Engineer: The target is a bacterial HepT-like domain-containing protein: MLWSAGTRGYFMNKQTILEQVRWELGCLERLEYLARELYAVPEAARRPWDAAAAAKYISDMFRGLENLCKRKSRYLSEPFPEGPDSHAQILKDFLGPEGPGHTLDPEIVHRLRLYKGFRHRFIHGYGFELDWEVVEEPLRLLPETIDALRVTWNLWLDSLP

The starting nanobody, numbered sequentially along its chain, is: QVKLEESGGGLVQAGGSLRLSCAASGRTSSIYAMGWFRQTPGKERELVAAIALRTGYTHYADSVKGRFTISRDNAKSTVYLQMNSLKPEDTAVYYCAAHQSGSSQSYWGPGTQVTVSS

The two are predicted to dock like this:
Amino acid sequence: MLWSAGTRGYFMNKQTILEQVRWELGCLERLEYLARELYAVPEAARRPWDAAAAAKYISDMFRGLENLCKRKSRYLSEPFPEGPDSHAQILKDFLGPEGPGHTLDPEIVHRLRLYKGFRHRFIHGYGFELDWEVVEEPLRLLPETIDALRVTWNLWLDSLP
Amino acid sequence: QVKLEESGGGLVQAGGSLRLSCAASGRTSSIYAMGWFRQTPGKERELVAAIALRTGYTHYADSVKGRFTISRDNAKSTVYLQMNSLKPEDTAVYYCAAHQSGSSQSYWGPGTQVTVSS
Repeated sequence: MLWSAGTRGYFMNKQTILEQVRWELGCLERLEYLARELYAVPEAARRPWDAAAAAKYISDMFRGLENLCKRKSRYLSEPFPEGPDSHAQILKDFLGPEGPGHTLDPEIVHRLRLYKGFRHRFIHGYGFELDWEVVEEPLRLLPETIDALRVTWNLWLDSLP
Repeated sequence: QVKLEESGGGLVQAGGSLRLSCAASGRTSSIYAMGWFRQTPGKERELVAAIALRTGYTHYADSVKGRFTISRDNAKSTVYLQMNSLKPEDTAVYYCAAHQSGSSQSYWGPGTQVTVSS
């Protein structure tokens, strides 16, 4: 006998996932603002730590995306990747045919893959070893990438019964 | 509080075009995304197109890519849906939706009927 789709909902109510996703999207919105402010700083006023701040913003965007994916998995009672390769698998699942990101424009998908590699290399190093030239273009593109994620996750919320 | 109002719906022959408008009023300054959904009787509401107001990022359903274009006029708090090469399958009530930063819910318009005759 086929049980109803409502069995999954017995473990977490819809109001909880709406609040959790909304909170994370708010954090991404603040991050978008910070990225725009940092990129707007003229070269003559750039501080020695601005490249480290840019790298941190990129890393935080991925943290926000992974938090969203985790909340989705908990709501749907689905397994969530853990262990050394979890970051790559989380992104793969997000972009896969069942993930919220499966219809993202190819340019956004490309940026997310580059940002994943960037996060790994720069989150584990000293900030003073970063050159502005390495982070400038990723930082410039970050607001649009965040907006794409916010649209994508709102569409996922809208799809919930 | 945000209020949305659609306009531009109507009857059109297959292959024709329509342009829908959605004007937002009220506390519009923190609306960060708007979009269009459509619904036919007996089916679930489906996404058509969405636009992020700050950056202009757009998203389209596969069924309308290349035929429909979403655009914005931030000064007027208005989004548009240009619908070209219309098909009978596009017949539906079209709803405007908006999401506001810090909001507890999405906002929806009352809808506008689009009917495409063969």

Analyst: Every structure and outcome here is predicted; nothing comes from binding measurements.

Engineer: In the binder's CDR2, Arg54 lies against the target's like-charged Arg36, and Tyr57 against its Ile108, Glu144 and Ala148. Which way, if any, would R54W+Y57V move binding?

Analyst: Downward, by prediction, so the starting design remains the parent. No reliable pose emerges. Valine may cover too little of tyrosine's patch, though the tryptophan could also be responsible.

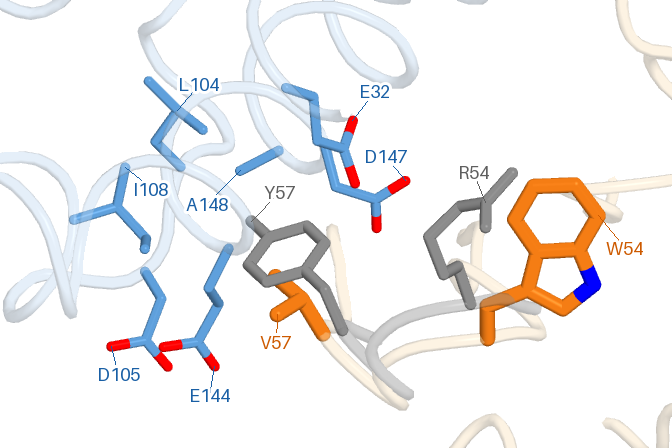
R54W+Y57V near target Glu32, Ile108 and Glu144, with old side chains gray, new ones orange and target residues blue. The close-ups each come from a single predicted structure, whose polar contacts are dashed; the text follows the consensus of the predictions, so the two can differ.

Engineer: The binder's Tyr32, in CDR1, contacts target Arg150 and hydrogen-bonds to Asn154. Its Ser103, in CDR3, makes a backbone hydrogen bond to target Arg22. What affinity change is expected for Y32G+S103Y?

Analyst: A predicted decrease, with no dependable placement. Glycine gives up the ring and its hydroxyl, while tyrosine may crowd CDR3.

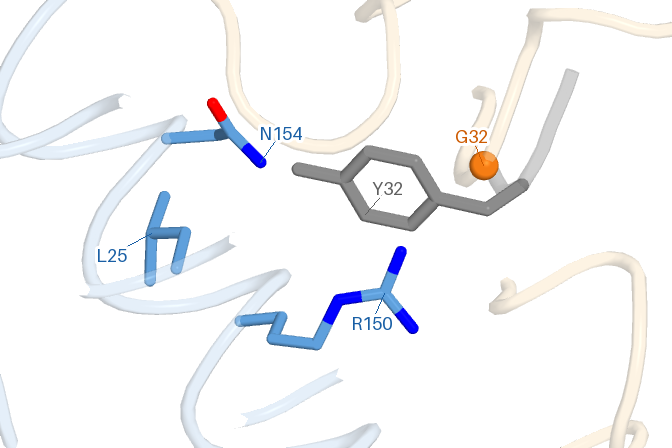
Y32G beside target Leu25, Arg150 and Asn154.

Engineer: Is Y57L+S101K worse than the parent? It replaces the same tyrosine in CDR2 and a CDR3 serine hydrogen-bonded to target Glu29.

Analyst: Yes, it is predicted to be worse, and its pose is uncertain. Lysine could in principle pair with glutamate, but leucine may be a poor substitute for a flat ring.

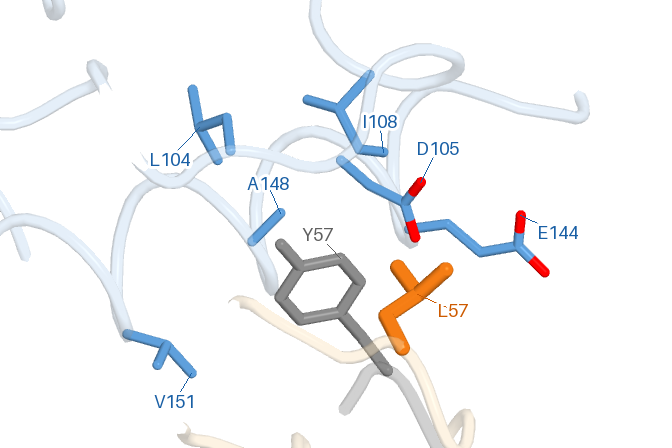
Y57L near target Ile108, Glu144 and Ala148.

Engineer: Binder Ser103 has that backbone bond to target Arg22, which binder Ser104 only grazes. Will the target be bound less tightly after S103T+S104Y?

Analyst: No, about equally tightly in the model, so the parent stays. Tyr104 contacts the target's Arg22, Leu25, Gly26 and Arg150, hydrogen-bonding to Glu29, Arg150 and the Leu25 backbone. Thr103 loses the backbone bond, which may offset those additions.

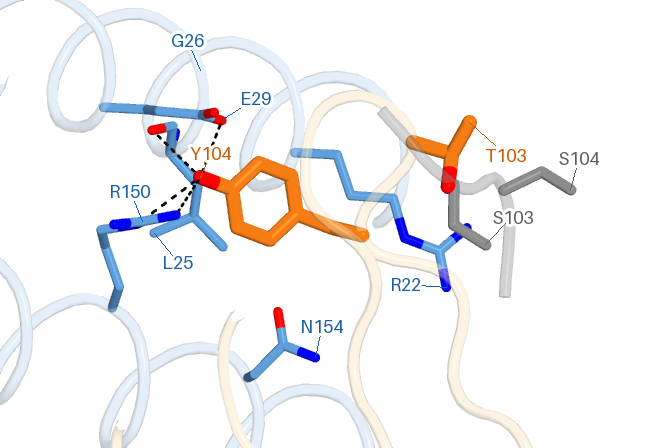
S103T+S104Y with target Arg22, Leu25, Glu29 and Arg150.

Engineer: Can you tell me whether S103G+S106Y damages the interface? Besides Ser103, it replaces CDR3's Ser106, which brushes target Asp158.

Analyst: No, predicted binding benefits, and this becomes the parent. Tyr106 rests against Asp158 and hydrogen-bonds to it, while Gly103 only skims Arg22. The binder's Tyr57 and His59 also gain contact with target Val151. Tyrosine's reach plausibly helps, though glycine's flexibility may contribute.

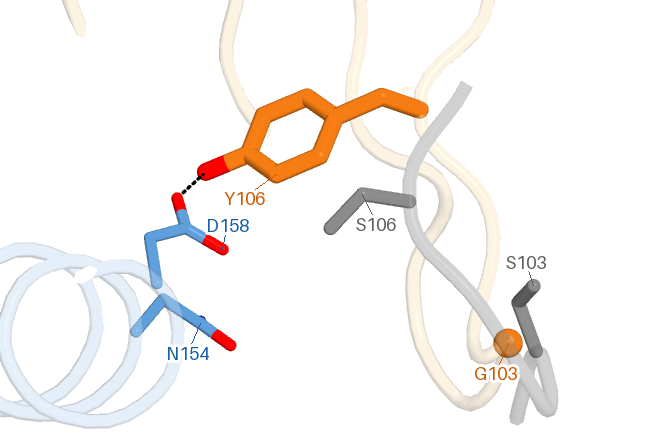
S103G+S106Y beside target Asn154 and Asp158.

Engineer: In CDR3, His99 touches target Asn154, and Gln105 has no lasting partner. In what direction would H99F+Q105L move binding?

Analyst: Upward, the prediction says, and both mutations carry forward. Phe99 contacts the target's Asn154 and Leu155, and Leu105 lightly meets Arg22. The Val151 contacts just gained disappear, as does binder His59's contact with Leu155. A nonpolar ring probably suits that leucine, but its effect isn't isolated.

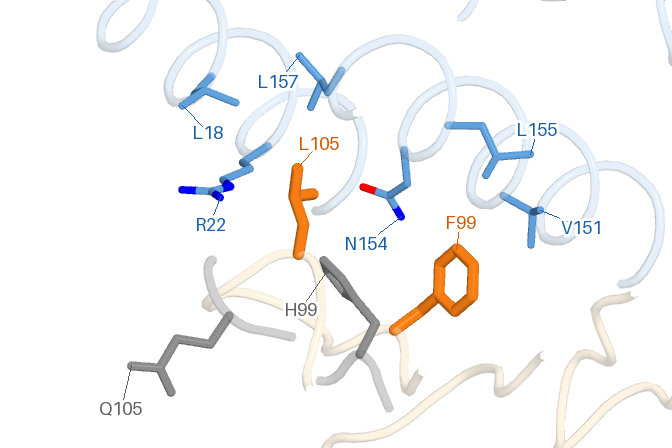
H99F+Q105L with target Arg22, Asn154 and Leu155.

Engineer: The binder's Ala33, in CDR1, grazes target Val151, and its Gly103 grazes Arg22. What is the expected affinity change for A33Y+G103Y?

Analyst: A large predicted decrease, without a trustworthy pose. Either site may lack room for a ring.

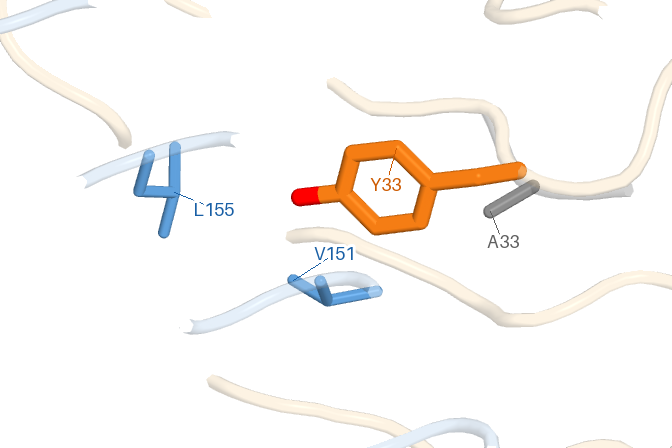
A33Y near target Val151 and Leu155.

Engineer: Binder Tyr32 still meets target Arg150 and Asn154. Thr55, in CDR2, contacts the target's Pro143, Glu144 and Asp147, hydrogen-bonding to the last. Is Y32S+T55Y worse than the parent?

Analyst: Yes, far worse as modelled, with no settled pose. Serine probably cannot span tyrosine's contacts, and a ring at 55 could displace the hydroxyl serving Asp147.

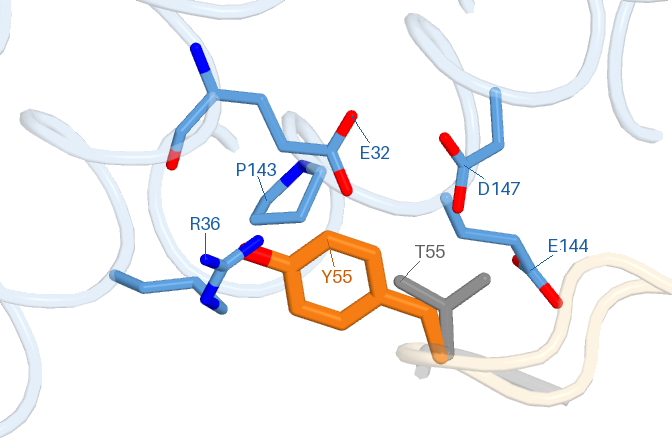
T55Y near target Pro143, Glu144 and Asp147.

Engineer: Binder Tyr57 now covers target Asp147 along with Ile108, Glu144 and Ala148, while Gly103 brushes Arg22. Will binding be less tight after Y57H+G103A?

Analyst: Yes, much less tight by prediction, and the placement is unresolved. Histidine's smaller, more polar ring may not suit the patch, or alanine may restrict the loop.

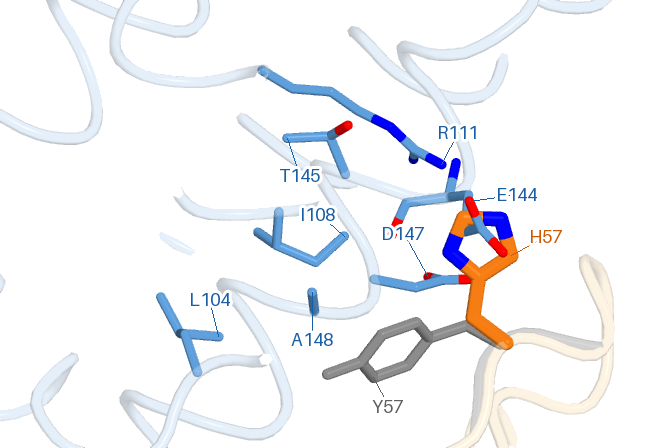
Y57H with target Ile108, Glu144, Asp147 and Ala148.

Engineer: Does Y57L+S101R damage the interface? The binder's Tyr57 covers that same patch, and its Ser101 bonds to target Glu29.

Analyst: Yes, predicted binding suffers badly, with no credible pose. Leucine at 57 has again come with a long cation at 101, so their effects remain entangled.

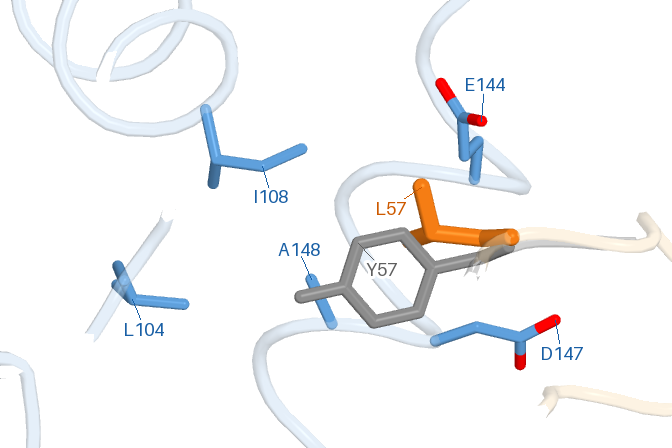
Y57L beside target Ile108, Glu144, Asp147 and Ala148.

Engineer: Which way would A33G+Y57P move binding, given binder Ala33's faint contact with target Val151 and Tyr57's broad patch?

Analyst: Sharply downward in the prediction, which finds no convincing arrangement. Proline removes the aromatic surface and may distort CDR2; glycine may loosen CDR1.

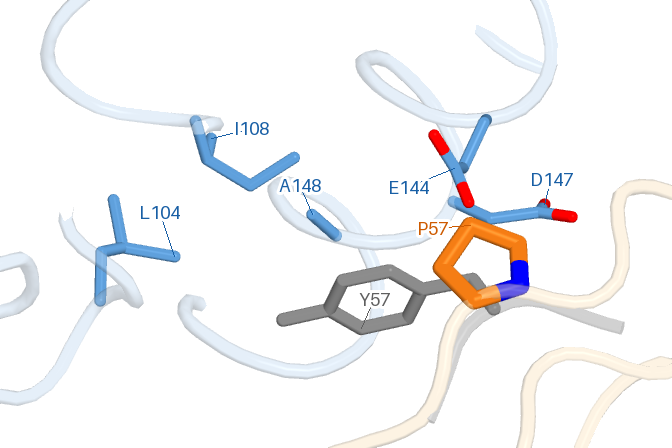
Y57P near target Ile108, Glu144, Asp147 and Ala148.

Engineer: Binder Thr55 hydrogen-bonds to target Asp147, and binder Ser104 skims Arg22. What affinity change is expected for T55I+S104N?

Analyst: A steep predicted decrease, and the pose is in doubt. Isoleucine keeps threonine's branching but lacks its hydroxyl, a likely cost beside acidic residues. Asparagine's share is unknown.

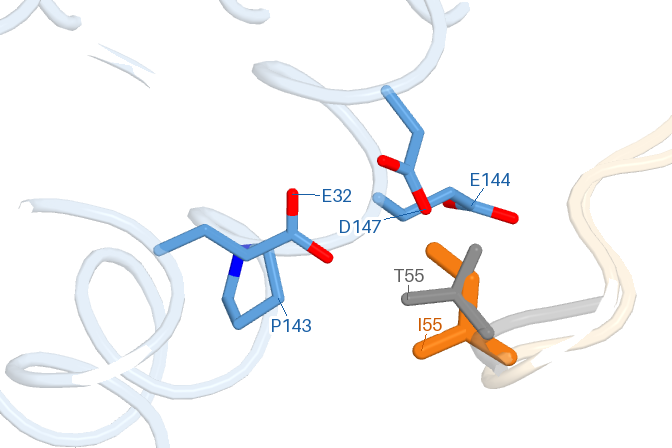
T55I with target Pro143, Glu144 and Asp147.

Engineer: Is Y57R+F99L worse than the parent? It replaces the binder's rings over target Ile108 and over target Asn154 and Leu155.

Analyst: Yes, it is computed to be much worse, with no reliable docking. Arginine might seem to suit the target's Glu144 and Asp147, but ring shape may matter more at either position.

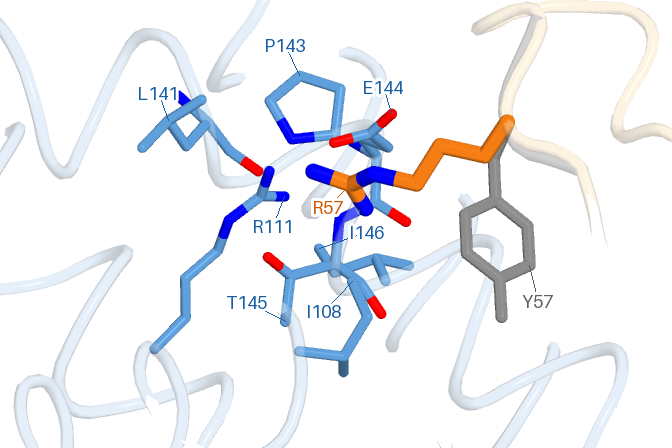
Y57R near target Ile108, Arg111 and Glu144.

Engineer: Binder Tyr106 leans on target Asp158 and hydrogen-bonds to the Asn154 backbone, while Tyr57 holds its usual patch. Will binding be less tight after Y57T+Y106D?

Analyst: Yes, far less tight in the model, with no clear pose. Both rings are lost, and aspartate could repel Asp158.

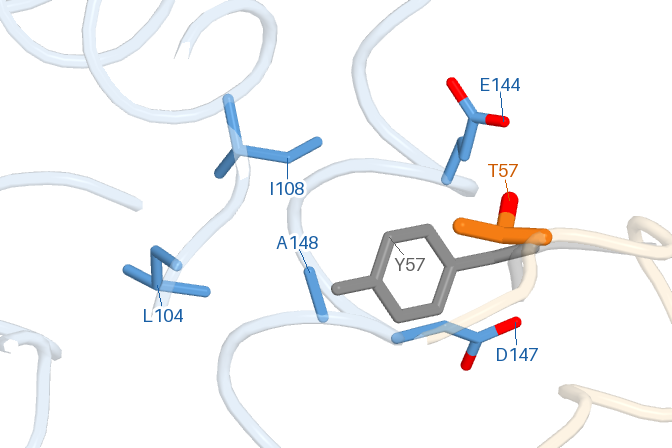
Y57T beside target Ile108, Glu144, Asp147 and Ala148.

Engineer: Can you tell me whether R54S+Y57S damages the interface? Binder Arg54 still sits against target Arg36, and Tyr57 against Ile108 and its neighbours.

Analyst: Yes, predicted binding suffers greatly, and placement is uncertain. Any relief of charge repulsion is perhaps outweighed by lost contact surface.

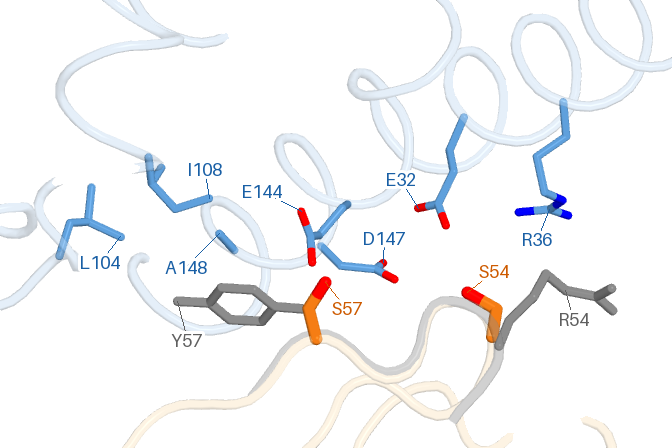
R54S+Y57S with target Arg36, Ile108, Glu144 and Asp147.

Engineer: In CDR3, Gln100 has no steady partner and Ser104 grazes target Arg22. In what direction would Q100A+S104P move binding?

Analyst: Strongly upward by prediction, making this the parent. Ala100 brushes Arg22, and both Pro104 and Gly103 make backbone hydrogen bonds to it. Binder Leu105 gains contact with target Asp158, and Tyr106 hydrogen-bonds to Asn154. The binder's Tyr32 and Ser101 lose their bonds to Asn154 and Glu29, respectively. Proline may hold the loop in a favorable shape, though alanine could share the credit.

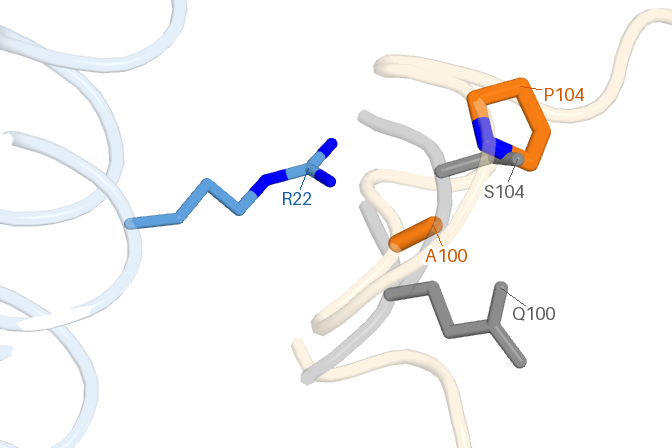
Q100A+S104P beside target Arg22.

Engineer: Which design is best overall?

Analyst: That last variant, carrying H99F+Q100A+S103G+S104P+Q105L+S106Y. It is predicted to bind far better than the start, with a confidently modelled interface. Its sequence is: QVKLEESGGGLVQAGGSLRLSCAASGRTSSIYAMGWFRQTPGKERELVAAIALRTGYTHYADSVKGRFTISRDNAKSTVYLQMNSLKPEDTAVYYCAAFASGGPLYYWGPGTQVTVSS

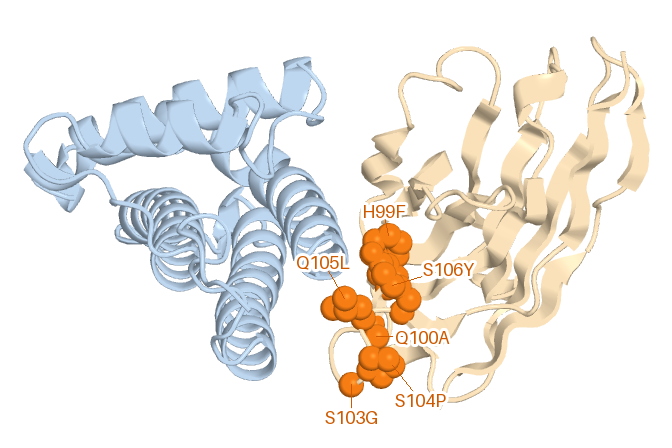
The final complex, with target pale blue, binder pale orange and mutated side chains as orange spheres.

Engineer: What does this target want from a binder?

Analyst: The predictions favor nonpolar and aromatic side chains along one target helix. The binder's Phe99 covers target Val151, Asn154 and Leu155, with framework Phe37 and Leu47 also meeting Leu155. Binder Leu105 reaches target Leu18, Leu157 and Asp158, while Tyr106 offers both a ring and hydrogen bonding. Glycine and proline at 103 and 104 present backbone to target Arg22. The framework's Arg45 and Lys65 form salt bridges with target Asp158 and Asp105, respectively.

They also favor keeping the binder's Tyr32 against target Arg150, Thr55's hydroxyl at Asp147, and Tyr57 over Ile108, Glu144, Asp147 and Ala148. Every variant replacing one of those three fares worse. The predictions also discourage tyrosine at binder positions 33 or 103, a long cation at 101 and an acid at 106. Mutations always come in pairs, however, so each single-position preference remains an inference.